How does a binder grip a surface where acidic side chains sit right beside exposed nonpolar ones? That is the problem posed by this site on the DUF2249 domain-containing protein from Carboxydocella. Covering its prolines and valines can be favorable, but stripping water from the neighboring carboxylates is costly unless they receive new partners.

Target sequence: MSDWQVDLRNLHGQKKVERVKEVVSQVGPVDTLNIVFDRVDPVFTDEVVDILEENGFAWQPKGSEEGYYIQARRLH

Starting binder, a 122-residue nanobody: QVQLQESGGGLVQAGGSLRLSCAASGNLTNILLTGWYRQAPGKEREFVAGIFGNGFTVYADSVKGRFTISRDNAKNTVYLQMNSLKPEDTAVYYCAVFRRNLGRDRKLLEYWGQGTQVTVSS

This is the structural model for those sequences.
């Protein structure tokens, strides 16, 4: 069981999407994935959520003092 | 096919409070985010606060600790409680709903209200 973090705040444009796709392929069935966003961007959030769902993850958005992130877990 | 009606704006002195309301109607399925945005004269529209479908809330740094977003599901209404208002909060405030179209033609649908003016005098 591992905790993964993908920090998108230092990436730009399509590299954000590419990084999410790369990491989801590596996350194991009992691992937790946290995806940190630089801003609330509903269009980009929907794109990330599509990738997560296509790869068998359940997800929920979370807010914190340090910003906005999505917490995801692979369903199997 | 979502209609949004903002209300609650007005003129208030610095340090004061206002509560904005956004009443939603129409197809309210699969909402990703309901949010408040604002636009001051000569500036770009900026995110203020949002509430996700699961109830989690997010805020712009400039309003954290002063503004609170909440939702009344029975009334399909989202509120923005604005406390400790500052002149720089002066703007037109817009309600927005982002709804996920999960059918064959996947896309995010955006709906916007007409806006309500908030003016904070010093």

Numbering is sequential along each chain rather than by an antibody scheme. All structures and outcomes here are computed, not measured.

In the starting model, binder R100 and R106 face an acidic target helix carrying D46, D50 and E53. Binder L32, F98 and L108 gather around target P42, while CDR2 lies against the target strand bearing P61. Each mutant is made from the baseline, the best design so far, and compared with it.

## Mutant 1

What does F52→W + R100→G do to target engagement?

Prediction: Engagement is probably much weaker. In the baseline, F52 in CDR2 rests against target P61 and Y68, and R100 in CDR3 forms salt bridges with target D46, D50 and E53. Glycine cannot make those bridges, and tryptophan may crowd its site. The mutant has no reliable pose, and the effects cannot be separated.

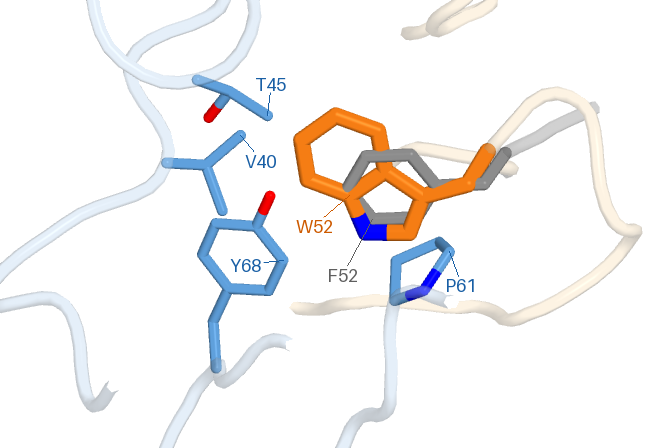
F52→W overlaid on the baseline pose near target V40, T45, P61 and Y68, with the old side chain gray, the new one orange and target residues blue. Dashes in these pictures mark polar contacts in a single prediction; only those that persist from model to model count as bonds in the text.

## Mutant 2

Is it correct that F52→L + F98→V outperforms the baseline?

Prediction: No, it underperforms by a wide margin. F98 in CDR3 normally covers target P42, much as binder F52 covers target P61. Aromatic faces stack well on proline rings, and smaller aliphatic groups may be poor replacements, although no dependable complex emerges to show this.

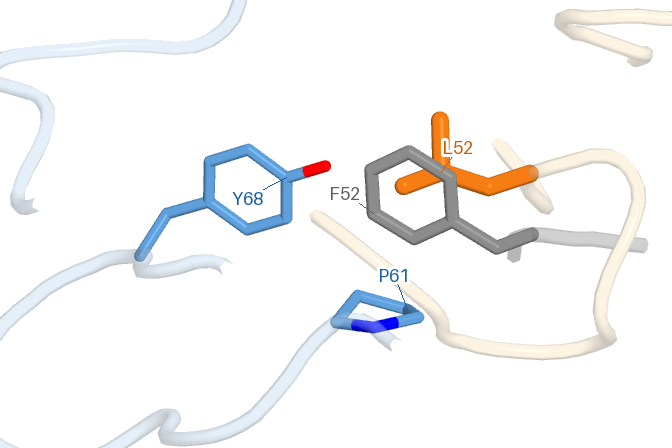
F52→L beside target P61 and Y68.

## Mutant 3

Which way does affinity move with R100→G + E110→D?

Prediction: Sharply downward. E110 in CDR3 only grazes target V43, and aspartate keeps its charge. Removing R100, with its salt bridges and its contact with target V49, is the likelier cause, but the mutant cannot be placed with confidence.

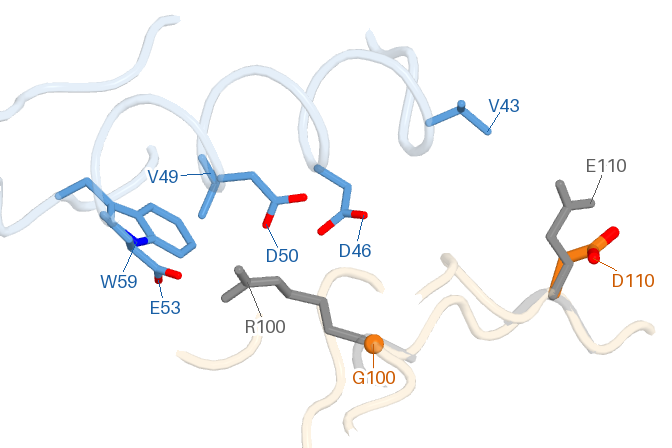
R100→G + E110→D overlaid on the baseline pose near target V43, D46, V49, D50 and E53.

## Mutant 4

Should I expect F98→L + K107→D to boost binding?

Prediction: No, expect a steep decline. L98 still touches target P42, but binder L32 loses target P42 and T45, and binder L108 also leaves that proline. New contacts, from binder F47 to target P42 and binder F52 to target T45, apparently do not compensate. D107 in CDR3 remains at the edge of target D46, where its negative charge may be unwelcome.

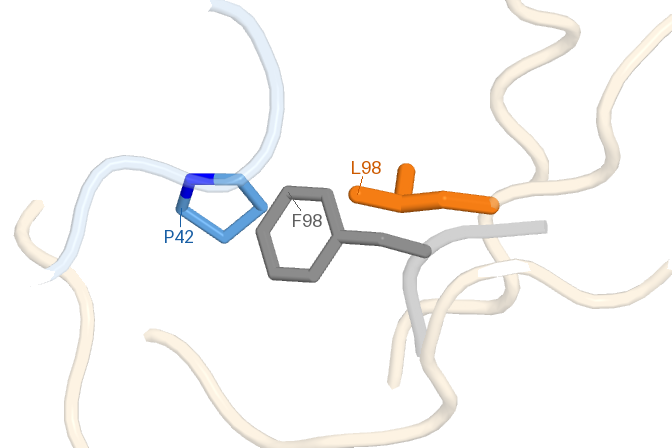
F98→L beside target P42.

## Mutant 5

Is V58→Y + R106→H harmful or helpful to the complex?

Prediction: Harmful. Y58 in CDR2 keeps the valine's contacts with target V40 and Y68. In CDR3, the salt bridge from R106 to target D50 gives way to a histidine that only skims target D46 and D50. The lost charge may matter, though tyrosine's bulk could also contribute.

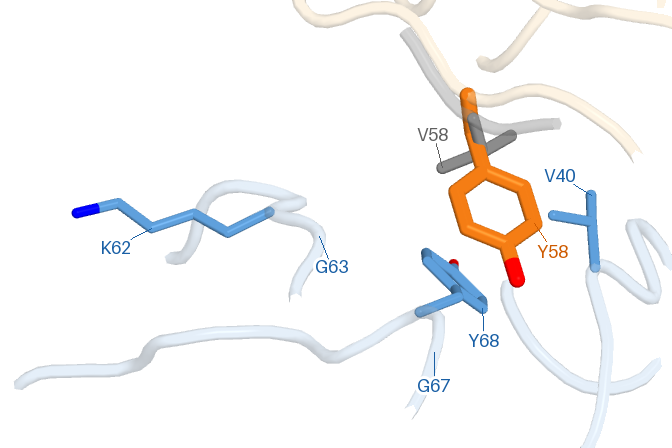
V58→Y near target V40, K62, G63 and Y68.

## Mutant 6

Does L33→K + L108→D improve binding?

Prediction: No, it is a large regression. L33 in CDR1 lies at the fringe of target V40 and P42, while L108 in CDR3 contacts target P42, V43 and D46. No trustworthy pose results. Plausibly, both new charges sit poorly beside nonpolar groups, and the aspartate also repels target D46.

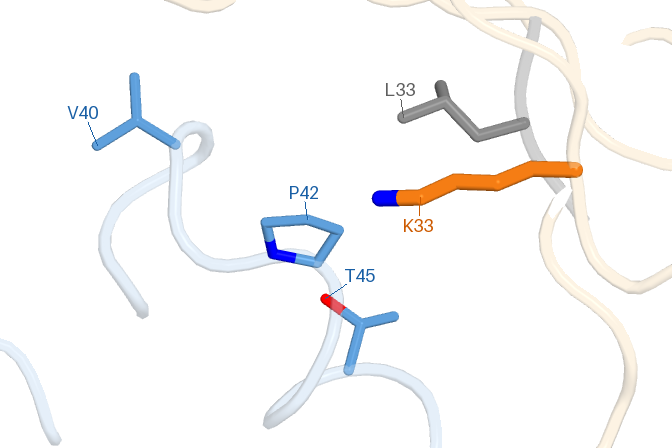
L33→K near target V40, P42 and T45.

## Mutant 7

What is the consequence of F56→R + F98→S for engagement?

Prediction: Probably far weaker engagement. F56 in CDR2 lies against target P61 and K62. Arginine keeps the proline contact and hydrogen-bonds to target Q60, but brings a like charge close to target K62. S98 scarcely reaches target P42. These costs seem to outweigh both the hydrogen bond and a new salt bridge from binder R106 to target E54.

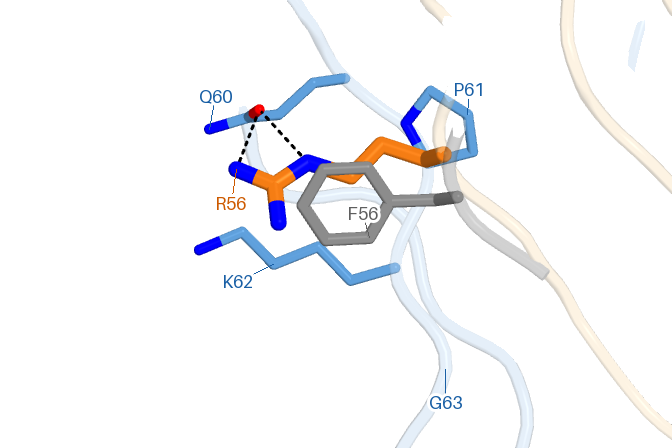
F56→R beside target Q60, P61 and K62.

## Mutant 8

Is it correct that N54→Q + L108→Q outperforms the baseline?

Prediction: Yes, it outperforms it. In CDR2, the longer Q54 rests on target W59, whereas N54 touches target P61. Q108 gives up the leucine's helix contacts and finds no steady partner. Elsewhere, binder Y59 gains a backbone-to-backbone hydrogen bond with target E65, which framework F47 now touches too. Binder V58 trades target Y68 for S64, and binder R106 loses its bridge to target D50.

A better fit along the target's strand and loop may explain the gain, but neither substitution can be credited alone. Both enter the new baseline.

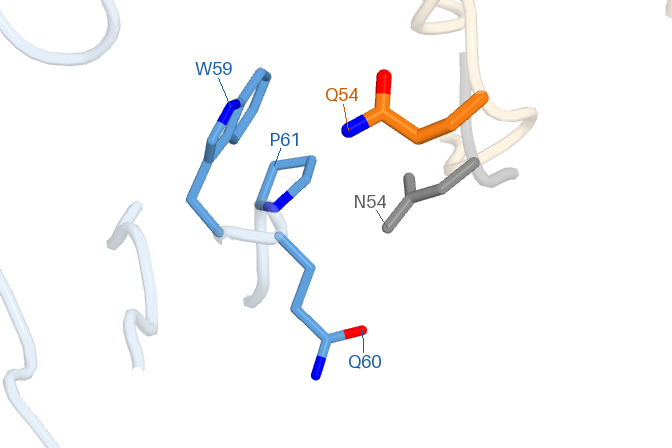
N54→Q beside target W59, Q60 and P61.

## Mutant 9

In which direction does F52→L + F98→S move affinity?

Prediction: Steeply downward. The rings that cover target P61, Y68 and P42 are removed, and the model finds no convincing arrangement. As in mutant 2, losing both aromatic faces may leave too little nonpolar contact to seat the binder.

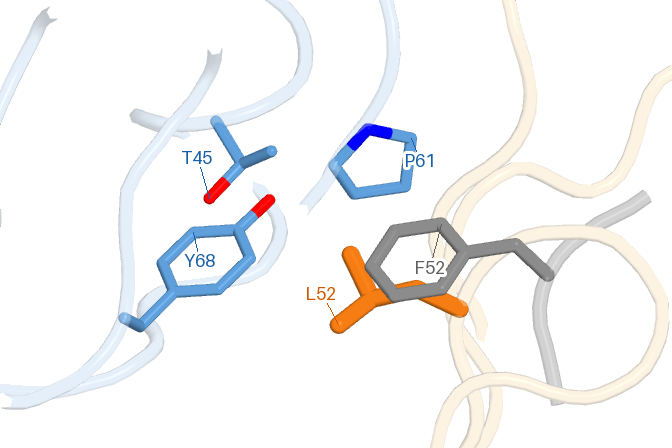
F52→L near target T45, P61 and Y68.

## Mutant 10

Should I expect a boost from F98→W + R100→F?

Prediction: No, expect a major decline. F100 cannot form the arginine's salt bridges to the acidic helix. W98 remains aromatic but may be too large for the space over target P42. With no reliable pose and both positions changed, tryptophan's own effect is unknown.

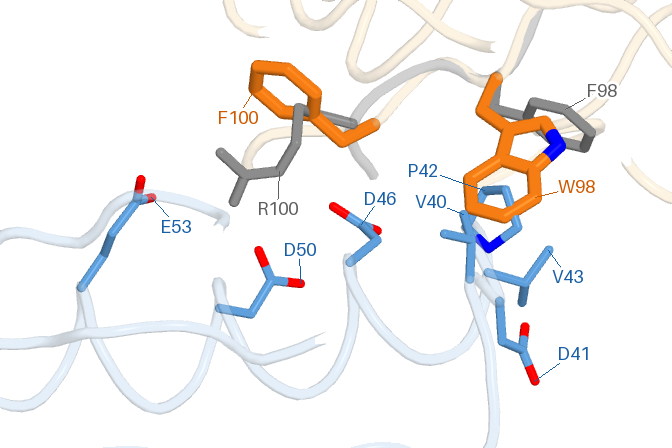
F98→W + R100→F overlaid on the baseline pose near target P42, V43, D46, D50 and E53.

## Mutant 11

Does V58→Y + R99→S help or harm the complex?

Prediction: It harms it greatly. Binder V58 contacts target V40 and S64 in this baseline, while R99 in CDR3 only brushes target D46. The mutant's placement is uncertain. Tyrosine may crowd the target loop, but here, as in mutant 5, it arrives together with the loss of a positive charge near the acidic helix.

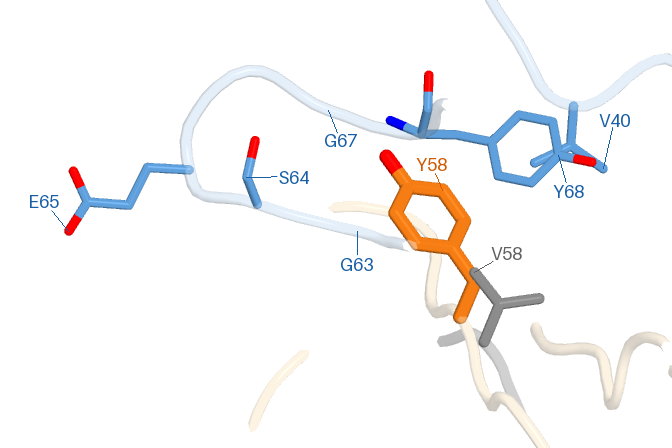
V58→Y near target V40, S64, E65 and Y68.

## Mutant 12

Does L32→F + R100→F represent an improvement in binding?

Prediction: No, a severe regression. L32 in CDR1 nestles among target P42, T45, D46 and W59, where a rigid ring may not fit. No credible complex is available to check this, and losing the R100 salt bridges could be reason enough.

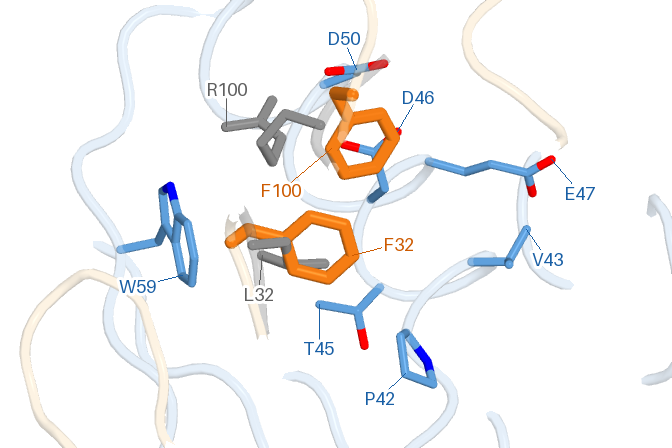
L32→F + R100→F overlaid on the baseline pose near target P42, T45, D46, D50 and W59.

## Mutant 13

How does L32→S + F56→I affect target engagement?

Prediction: It probably weakens it greatly. Serine is likely too small and polar to fill the leucine's place between the target helix and W59. Isoleucine also replaces the ring lying on target P61. The model settles on no clear pose, so their shares of the loss remain open.

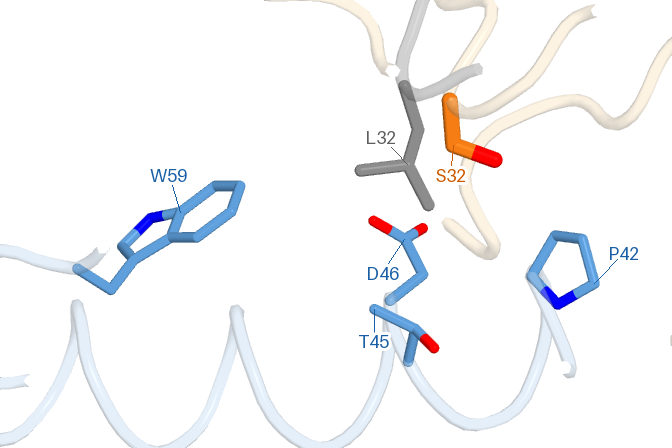
L32→S among target P42, T45, D46 and W59.

## Mutant 14

Is it correct that Y59→R + F98→I binds better than the baseline?

Prediction: No, it falls far short. Y59 in CDR2 bonds to target E65 through its backbone, which arginine could in principle also do. That points tentatively to I98, whose branched side chain offers target P42 no flat face, although the mutant's geometry is unresolved.

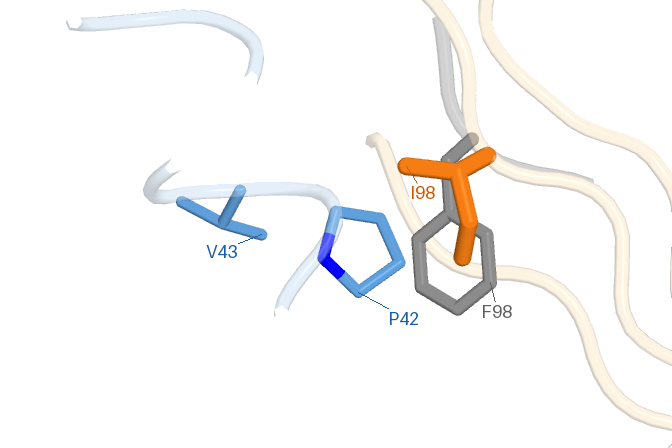
F98→I beside target P42 and V43.

## Mutant 15

Where does affinity go with F52→Y + F56→L?

Prediction: Far downward. Y52 keeps target P61 but loses Y68. L56 retains target P61 and adds K62, and binder Q54 also reaches that proline. Meanwhile, binder F47, V58 and Y59 lose their contacts with the target loop at S64 and E65. The added hydroxyl, the reshaped neighbor or both may shift CDR2 away from this loop.

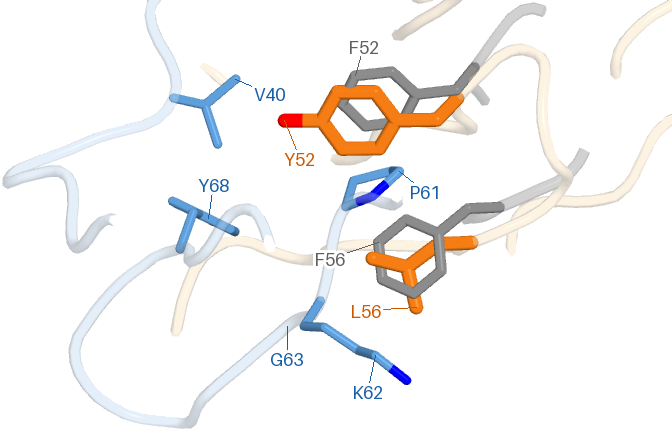
F52→Y + F56→L near target V40, P61, K62 and Y68.

## Mutant 16

Should I expect F56→N + L102→Y to boost binding?

Prediction: Yes, a boost is likely. N56 preserves the contact with target P61 using a smaller, polar side chain. In CDR3, L102 only grazes target D50, and Y102 is similarly peripheral to target D46, D50 and E53, but neighboring binder G103 gains a backbone hydrogen bond to target D50.

Tyrosine may settle the loop, and asparagine may suit a partly exposed position, though neither is tested alone. Both are carried into the baseline.

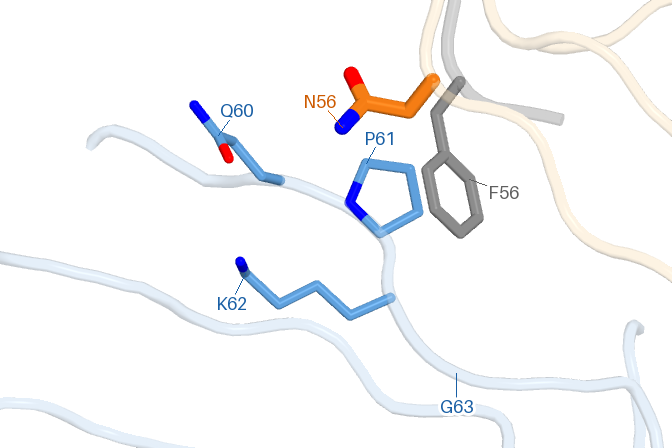
F56→N beside target Q60, P61 and K62.

## Mutant 17

Is F52→L + Y102→L helpful or harmful to the complex?

Prediction: Very harmful. In this baseline, binder F52 spans target W59, P61 and Y68, a patch that leucine probably covers less well. Restoring L102 might also disturb the CDR3 backbone beside target D50. No dependable pose distinguishes these explanations.

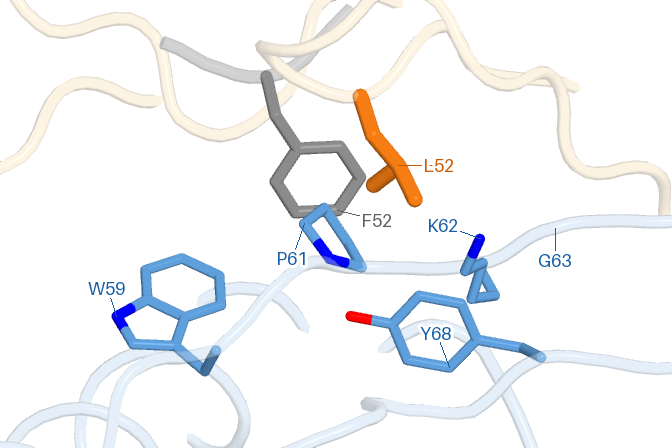
F52→L near target W59, P61 and Y68.

## Mutant 18

Is R100→Y + N101→R an improvement in binding?

Prediction: No, a large regression. Tyrosine removes the charge that pairs with target D46, D50 and E53, and arginine replaces a CDR3 residue whose backbone hydrogen-bonds to target D46. The mutant cannot be positioned reliably. Net charge is unchanged, which suggests that the arginine's exact placement matters.

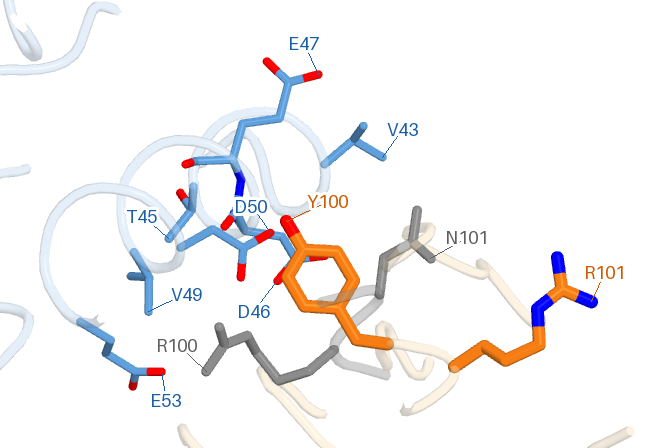
R100→Y + N101→R overlaid on the baseline pose near target D46, E47, V49, D50 and E53.

## Which design comes out best?

The best predicted binder is mutant 16, which carries N54→Q + F56→N + L102→Y + L108→Q. It ranks above the starting design, and its interface is modelled with confidence.

Final sequence: QVQLQESGGGLVQAGGSLRLSCAASGNLTNILLTGWYRQAPGKEREFVAGIFGQGNTVYADSVKGRFTISRDNAKNTVYLQMNSLKPEDTAVYYCAVFRRNYGRDRKQLEYWGQGTQVTVSS

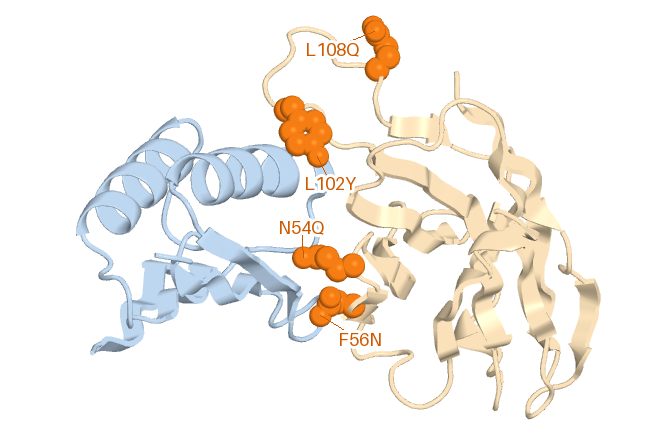
The whole final complex, with the target pale blue, the binder pale orange and the side chains that differ from the start as orange spheres.

## What does this target want from a binder?

The predictions favor a well-placed positive charge beside a closely fitted nonpolar core. Binder R100 pairs with target D46, D50 and E53 and lies against V49, supported by backbone hydrogen bonds from binder N101 and G103. Phenylalanine is favored at binder position 98, over target P42, and at position 52, against target W59, P61 and Y68. Leucine at binder position 32 fills the space between the target's helix and strand.

Polar side chains fit around this core. Binder Q54 hydrogen-bonds to the backbone of target W59, binder N56 touches target P61, and binder Y102 and Q108 are accommodated at the margins. Contacts from binder F47, V58 and Y59 to the target loop at S64 and E65 also appear worth keeping.

The predictions argue against removing or relocating R100, replacing F52 or F98 even with other aromatics, and enlarging or shrinking L32. Mutants with tyrosine at binder position 58, or with charges at 33 and 108, also fare poorly. Because every mutant changes two positions, these preferences are inferred from the overall pattern rather than established one residue at a time.